Designing a minibinder against adenylate kinase from a Planctomycetota bacterium

Target sequence: MVKLPDNVVFFGPPGVGKGVQASRLSERRGMVHFSMGDALRGEVAEGTELGESIRKALVRGEFASDEVVLGVLEKHLDRGGPVTGLILDGFPRTMAQAEKLEEMLRRRGGELSRVLLLDAGSEILLARLTGRLLCGHCNKTYHKLFKAPRREGVCDGCGEELSRRDDDCESVQLERLNTYRYLTEPLTSFYRQRDLLDVIDGSGSIEEVSDRIDRSLGDI

Starting binder: QKEDKDDKKSEKRAKLFAKIFVKAHKDDKDDELVDILELVIKNGSKKFYRKLMKRLEKENPKLFDKVIPLLIDMYFDDPFGALFIRGKKKQ

Here is the predicted structure of the unmutated complex.
Amino acid sequence: MVKLPDNVVFFGPPGVGKGVQASRLSERRGMVHFSMGDALRGEVAEGTELGESIRKALVRGEFASDEVVLGVLEKHLDRGGPVTGLILDGFPRTMAQAEKLEEMLRRRGGELSRVLLLDAGSEILLARLTGRLLCGHCNKTYHKLFKAPRREGVCDGCGEELSRRDDDCESVQLERLNTYRYLTEPLTSFYRQRDLLDVIDGSGSIEEVSDRIDRSLGDI
Amino acid sequence: QKEDKDDKKSEKRAKLFAKIFVKAHKDDKDDELVDILELVIKNGSKKFYRKLMKRLEKENPKLFDKVIPLLIDMYFDDPFGALFIRGKKKQ
């Protein structure tokens, strides 16, 4: 049974850059980044018994049971060699999963060291999710933050007015952010009460956010 | 009576949407598959969804093998949104 002495959970709404930060942390600290989404897709693609359970649940309009999800996690852990720790991405997502994770880690001689909630204000996240601009005349694309035009709202190539992809997109993205926060609140409260939760400001550059994560986790 | 009428409506829609999925797949327009799945999940009944998925699995297994990983992706992109919320509408 693989032992897991130090372990971190990543939370974050869409648009915050959680996956990039988890991958970078894995590289910096030599921890194993476990993506539940990738693992579930792998089980389905391989046609395993766990993969068939996932497939059947999705056909019914449901998601895989907590037993199946935890089984996937433990299977992947038992395939690996000794590791210093685990970065969990996409798990836990329910209170039941959080309780089962705590028990699983204890059986493997470890515990959660930290739960990182990457978050930013709705305005910032909406700008990232809806920040793409299109010139309807020459089809050049821009991004307000990452590929800005020389003059705000004006195409560099033709001088026509830039437009957002979809004016209704902002309300849809805001509802997704609100849904994420509503459904995540019980989990964040659970971990906050255990003094495990650190809220990381996800605004700014990739490097700035990485530095904040490192400060939260402390020494090597 | 009402349940029988809803079943026939759901089956008819499932047959129609299965044809739409097959056409998108034949035209190598996988990005259209995601758009169509999103419409089905957000706007369709759970009964319609189940009939569509079962029809795709039986009649077009290679296409269905493409659909499953897309559903997993959609779950993690909008994980607590339309798919699980809609799962409470029909039991």

Every structure and outcome here is computed, and none rests on a binding measurement.

1. The first trial is I72V+D77P+F80I. Binder I72 rests against target L40, R41 and L58, binder D77 grazes target P14, and binder F80 meets target R93, Y180 and L183. Relative to the starting design, our first incumbent, the combination is likely to be very detrimental to binding. No reliable complex emerges. Smaller hydrophobic side chains or a proline in a helix could be responsible, but the swaps cannot be separated.

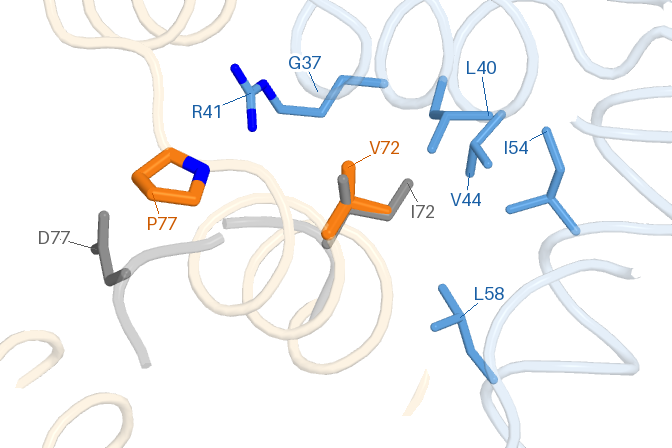
I72V and D77P near target L40, R41 and L58, with old side chains gray, new ones orange and target residues blue. Throughout, dashed lines are the polar contacts of just the one model drawn; the discussion ignores those that don't recur across predictions.

2. Y49H changes a tyrosine that hydrogen-bonds to the backbone of target L58 and lies against target R60 and G61. In silico, affinity declines relative to the incumbent. Histidine bonds to the backbone of both L58 and G61 but leaves R60, as does binder R50. The larger ring probably supports packing that an extra hydrogen bond cannot replace.

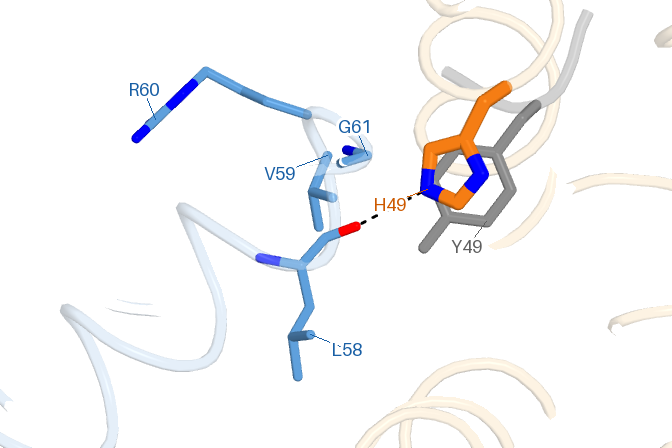
Y49H beside target L58, V59, R60 and G61.

3. D30Y alters a position with no lasting target contact. Predicted affinity turns out lower. The tyrosine brushes target N139, and binder F84 reaches target G61. These contacts do not explain the decline.

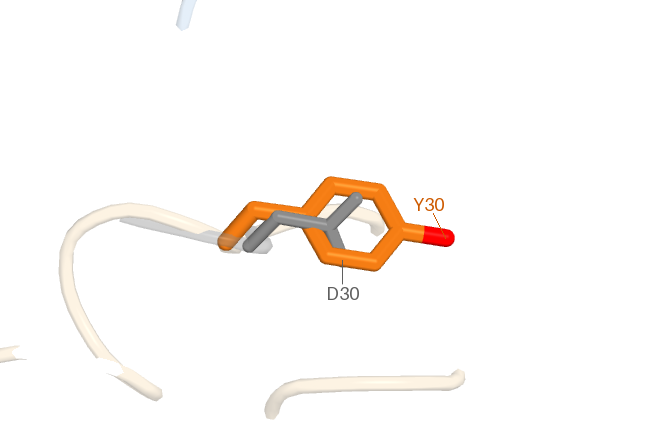
D30Y, with the old binder laid onto the new pose and no target residue near enough to draw.

4. M53S replaces a methionine lying against target V59. With this swap, the modelled binder grips the target far worse and finds no dependable placement. Serine is short and polar, so it presumably cannot cover the valine as methionine does.

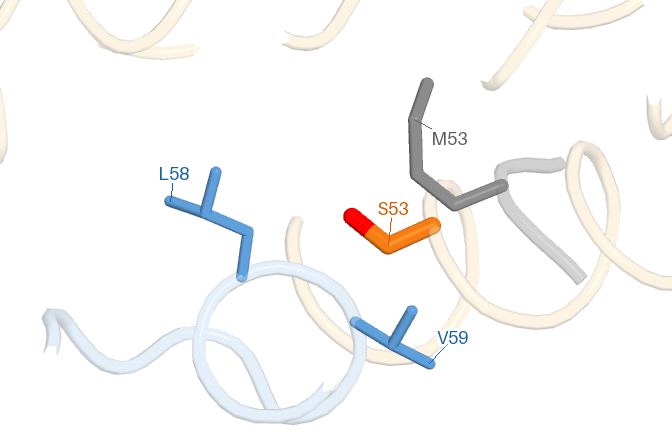
M53S near target L58 and V59.

5. Y49H+M53R+F80V alters the binder's contacts with target L58, R60 and G61 (from Y49), V59 (from M53), and R93, Y180 and L183 (from F80). The variant is thought to be much less able to bind. Its position on the target is uncertain. Y49H is already unfavorable alone, and a charge beside V59 may add to the cost.

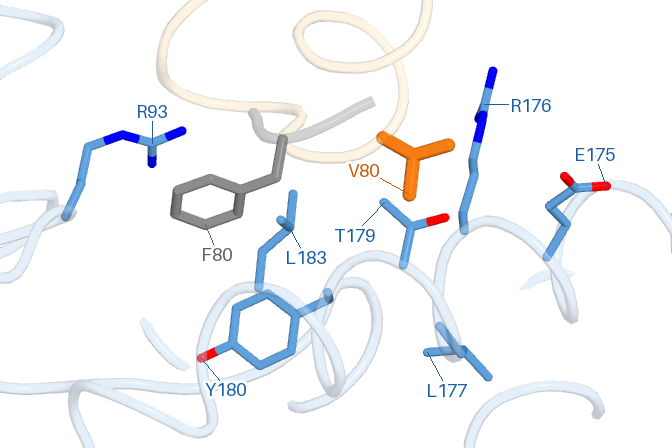
F80V laid onto the earlier design's pose, near target R93, R176, Y180 and L183.

6. In K42F+I68P+D78E, binder K42 starts near the like charge of target R176, binder D78 forms a salt bridge with that arginine, and binder I68 touches target V44, R55 and L58. Predicted affinity goes down sharply, with no trustworthy complex to inspect. Proline within the binder's main contact helix is a natural suspect, since it cannot donate a backbone hydrogen bond, but it is not tested alone.

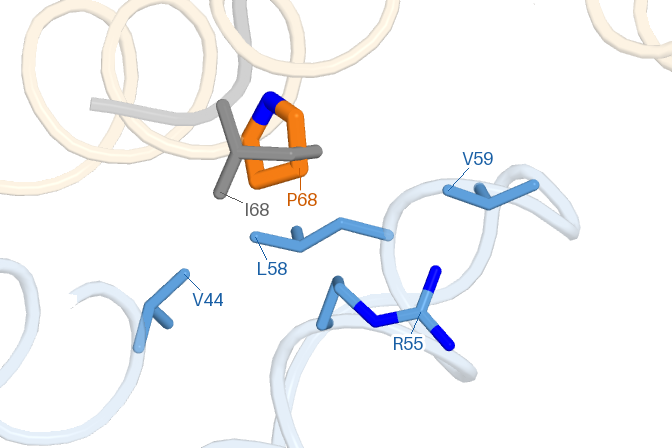
I68P near target V44, R55, L58 and V59.

7. F80Y adds a hydroxyl to the ring that meets target R93, Y180 and L183. The swap is likely to be neutral for binding, and the incumbent stays. The binder shifts, Y80 holds no persistent contact, and binder A82 reaches target T179, while the salt bridge from binder D65 to target R55 opens. The original F80 contacts therefore seem dispensable.

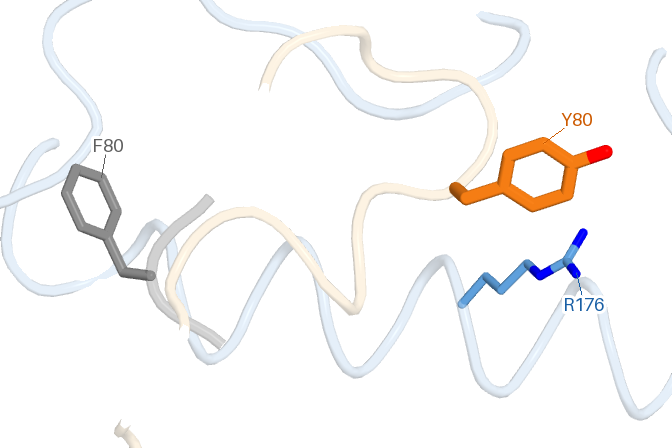
F80Y near target R176, with the old binder laid onto the new pose.

8. P69E+D73E+D78Y changes binder P69 and D73, which touch target R41, the latter through a salt bridge, and binder D78, which pairs with target R176. In silico, affinity is on par with the incumbent, which is retained. In a shifted pose, both glutamates only skim R41, while Y78 settles against target R93, Y180 and L183. New aromatic packing may offset the lost salt bridges.

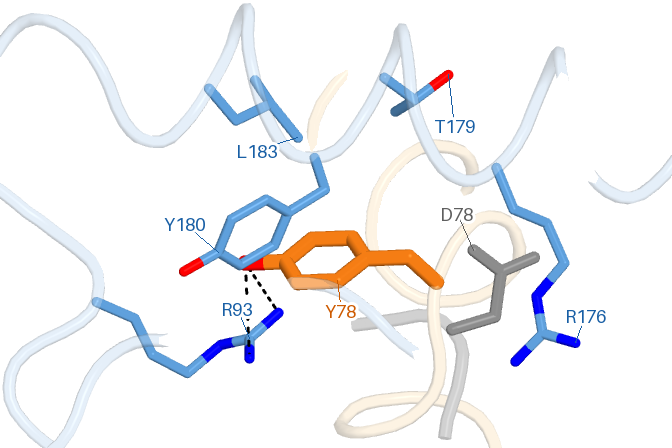
D78Y among target R93, R176, T179, Y180 and L183.

9. Next is I68L+D73Y+F76Y. Binder I68 touches target V44, R55 and L58, binder D73 pairs with target R41, and binder F76 lies among target M36, G37, L40, F63, G90 and R93. Predicted affinity turns out higher, and all three swaps pass into the new incumbent. The pose moves: L68 keeps V44 and R55, Y73 merely grazes R41, and Y76 keeps L40 and F63 while hydrogen-bonding to the backbone of target A64. Binder I72 also gains target V44, and binder D35 pairs with target R165. A ring that both packs and bonds plausibly helps, though no single swap can be credited.

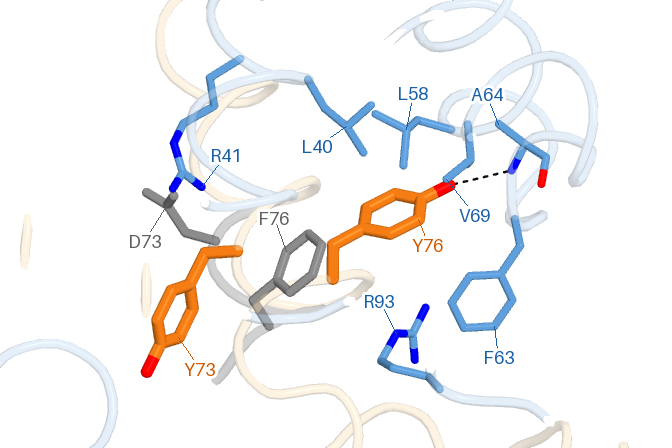
F76Y and D73Y near target L40, R41, F63 and A64.

10. Y49H now meets the new background, where tyrosine still bonds to the backbone of target L58 and touches target R60 and G61. The modelled binder grips the target far worse. Histidine again bonds to L58 and G61 and loses R60. As the pose shifts, binder R50 lets go of both target R60 and E62. The repetition suggests that Y49 helps hold its neighbor against this target loop.

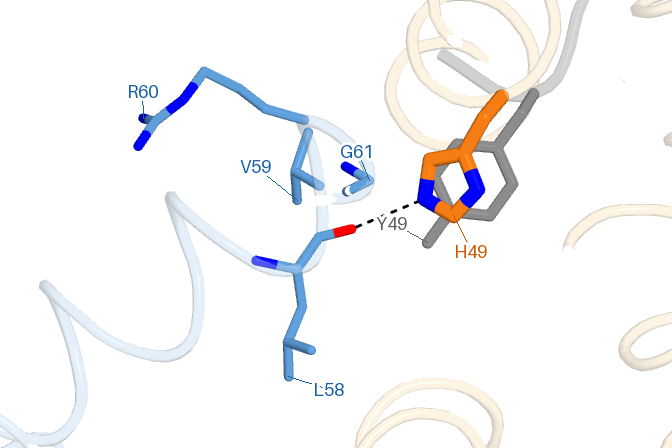
Y49H with target L58, V59, R60 and G61.

11. D77E lengthens an acid that, in the incumbent, forms a salt bridge with target R41. The variant is thought to be about as able to bind, and it is not carried forward. Glutamate keeps the bridge and adds contact with target G37 in a shifted pose. Either acid apparently serves this arginine.

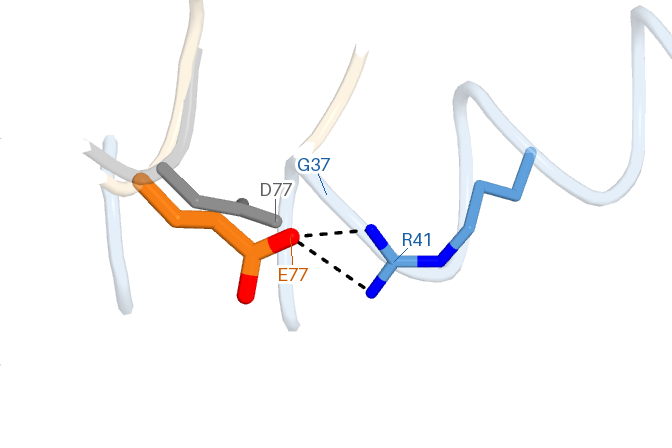
D77E beside target G37 and R41.

12. In L68I+I72Y+L83K, binder L68 starts against target V44 and R55, binder I72 nestles among target G37, L40, R41, V44 and L58, and binder L83 brushes target F63. Predicted affinity goes down steeply, and no credible binding mode is found. Isoleucine at 68 was workable in the starting design, so crowding by Y72 is a plausible cause, although the lysine may contribute.

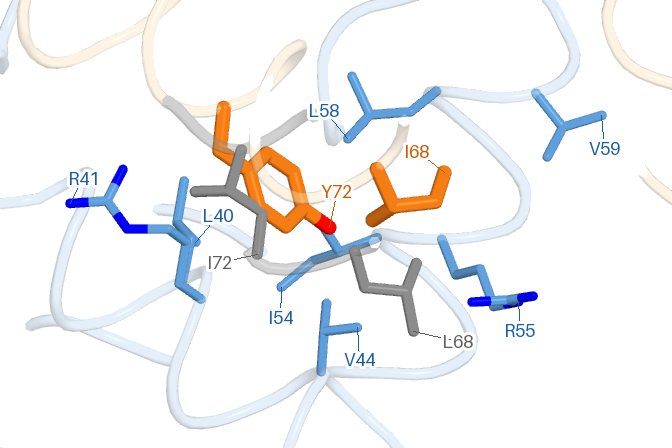
I72Y and L68I near target L40, R41, V44, R55 and L58.

13. Consider E38N+R50K+I85L. Binder E38 sits near the like charge of target D167, and binder I85 touches target E175. Binder R50 lies along target R60, bonds to its backbone and pairs with target E62. The combination is likely to be detrimental to binding. The pose changes, N38 makes no lasting contact, and L85 moves to target G61 and F63. K50 still touches R60 but loses both polar links, perhaps because lysine lacks arginine's reach and multiple hydrogen-bond donors. Its share of the decline is unknown.

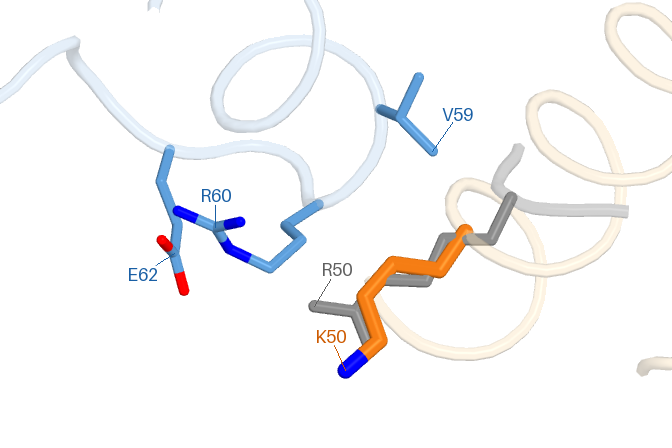
R50K near target V59, R60 and E62.

14. K88F changes a binder loop residue with no regular target partner. In silico, affinity declines relative to the incumbent. The ring reaches target G61, but binder Y75 loses its backbone hydrogen bond to target R93. The added contact may come at the expense of the existing fit.

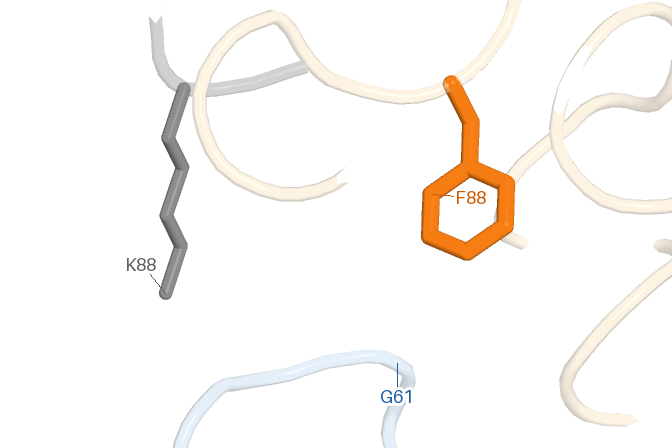
K88F near target G61, with the old binder laid onto the new pose.

15. I72E puts an acid in place of the isoleucine surrounded by target G37, L40, R41, V44 and L58. Predicted affinity turns out much lower, and the binder cannot be placed with confidence. Despite the nearby arginine, this site is largely hydrophobic, and burying a charge there is probably costly.

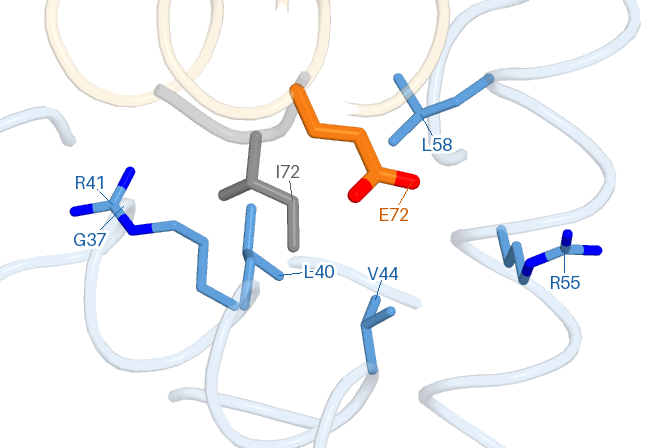
I72E amid target L40, R41, V44 and L58.

16. R50Y+Y75V+L83V changes binder R50, linked to target R60 and E62, and binder L83, which grazes target F63. It also changes binder Y75, which touches target L58, G61, E62 and F63 and hydrogen-bonds to G61 and R93. The modelled binder grips the target worse. In a shifted pose, Y50 lies against target V59 and R60 without arginine's polar links, V75 keeps only F63 and the backbone bond to R93, and V83 meets target T179. Losing either the arginine or the ring at 75 could account for the result.

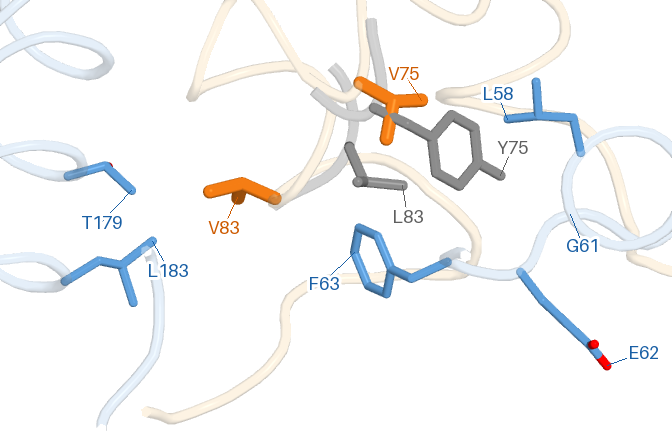
Y75V and L83V with target L58, G61, E62, F63, T179 and L183.

17. Y75F removes the hydroxyl from that same tyrosine, which spans target L58 and G61 to F63 and bonds to the G61 backbone. The variant is thought to be better able to bind, and it becomes the incumbent. Phenylalanine retains contact with L58 and G61 and the backbone bond to target R93, but gives up the G61 hydrogen bond, E62 and F63. The binder resettles, pairing its E38 with target R176 and bringing its P79 against target P14 and R176. Shedding the hydroxyl may free the ring to permit this fit.

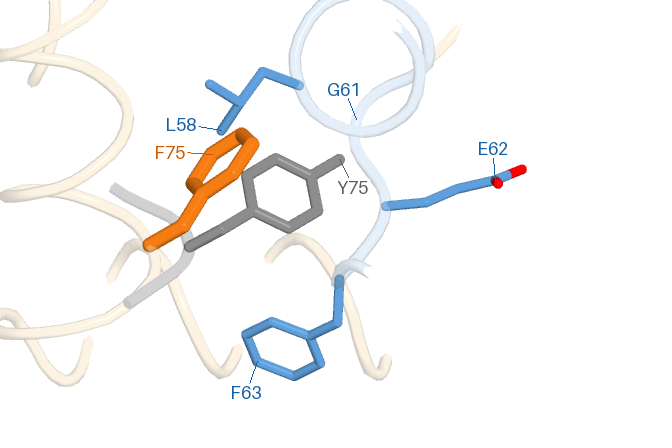
Y75F beside target L58, G61, E62 and F63.

The best design overall carries I68L+D73Y+Y75F+F76Y. It is predicted to bind far better than the starting design, with a confidently modelled interface.

Final binder: QKEDKDDKKSEKRAKLFAKIFVKAHKDDKDDELVDILELVIKNGSKKFYRKLMKRLEKENPKLFDKVLPLLIYMFYDDPFGALFIRGKKKQ

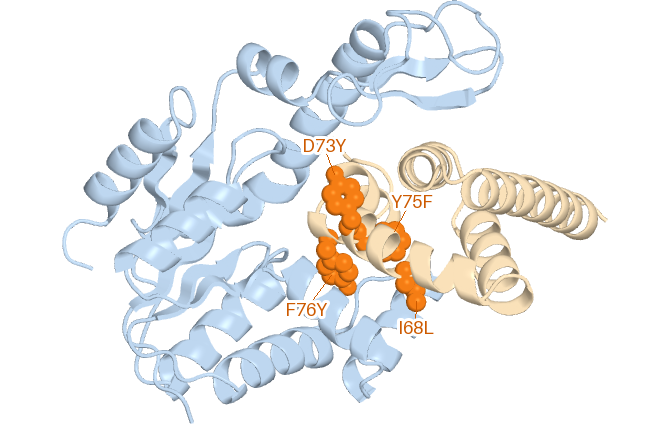
The final complex, with the target pale blue, the binder pale orange and side chains that differ from the start as orange spheres.

For this target, the predictions favor a hydrophobic helix face against target L40, V44, L58 and F63. On the binder, that means isoleucine at 72, an aliphatic residue at 68 and phenylalanine at 75. Tyrosine at 76 can reach the target A64 backbone, though its benefit is seen only alongside other swaps. The neighboring binder helix does best with M53 covering target V59, and with Y49 and R50 holding target L58 to E62.

Around this core, binder acids face target R41, R55 and R176, but individual salt bridges appear negotiable, and binder positions 77 and 80 tolerate conservative swaps. The predictions disfavor a charge at binder 72, serine at 53, histidine at 49, and aromatic additions at the peripheral positions 30 and 88. On evidence from combined swaps only, they also caution against resizing I72, replacing R50 or adding proline to the main contact helix.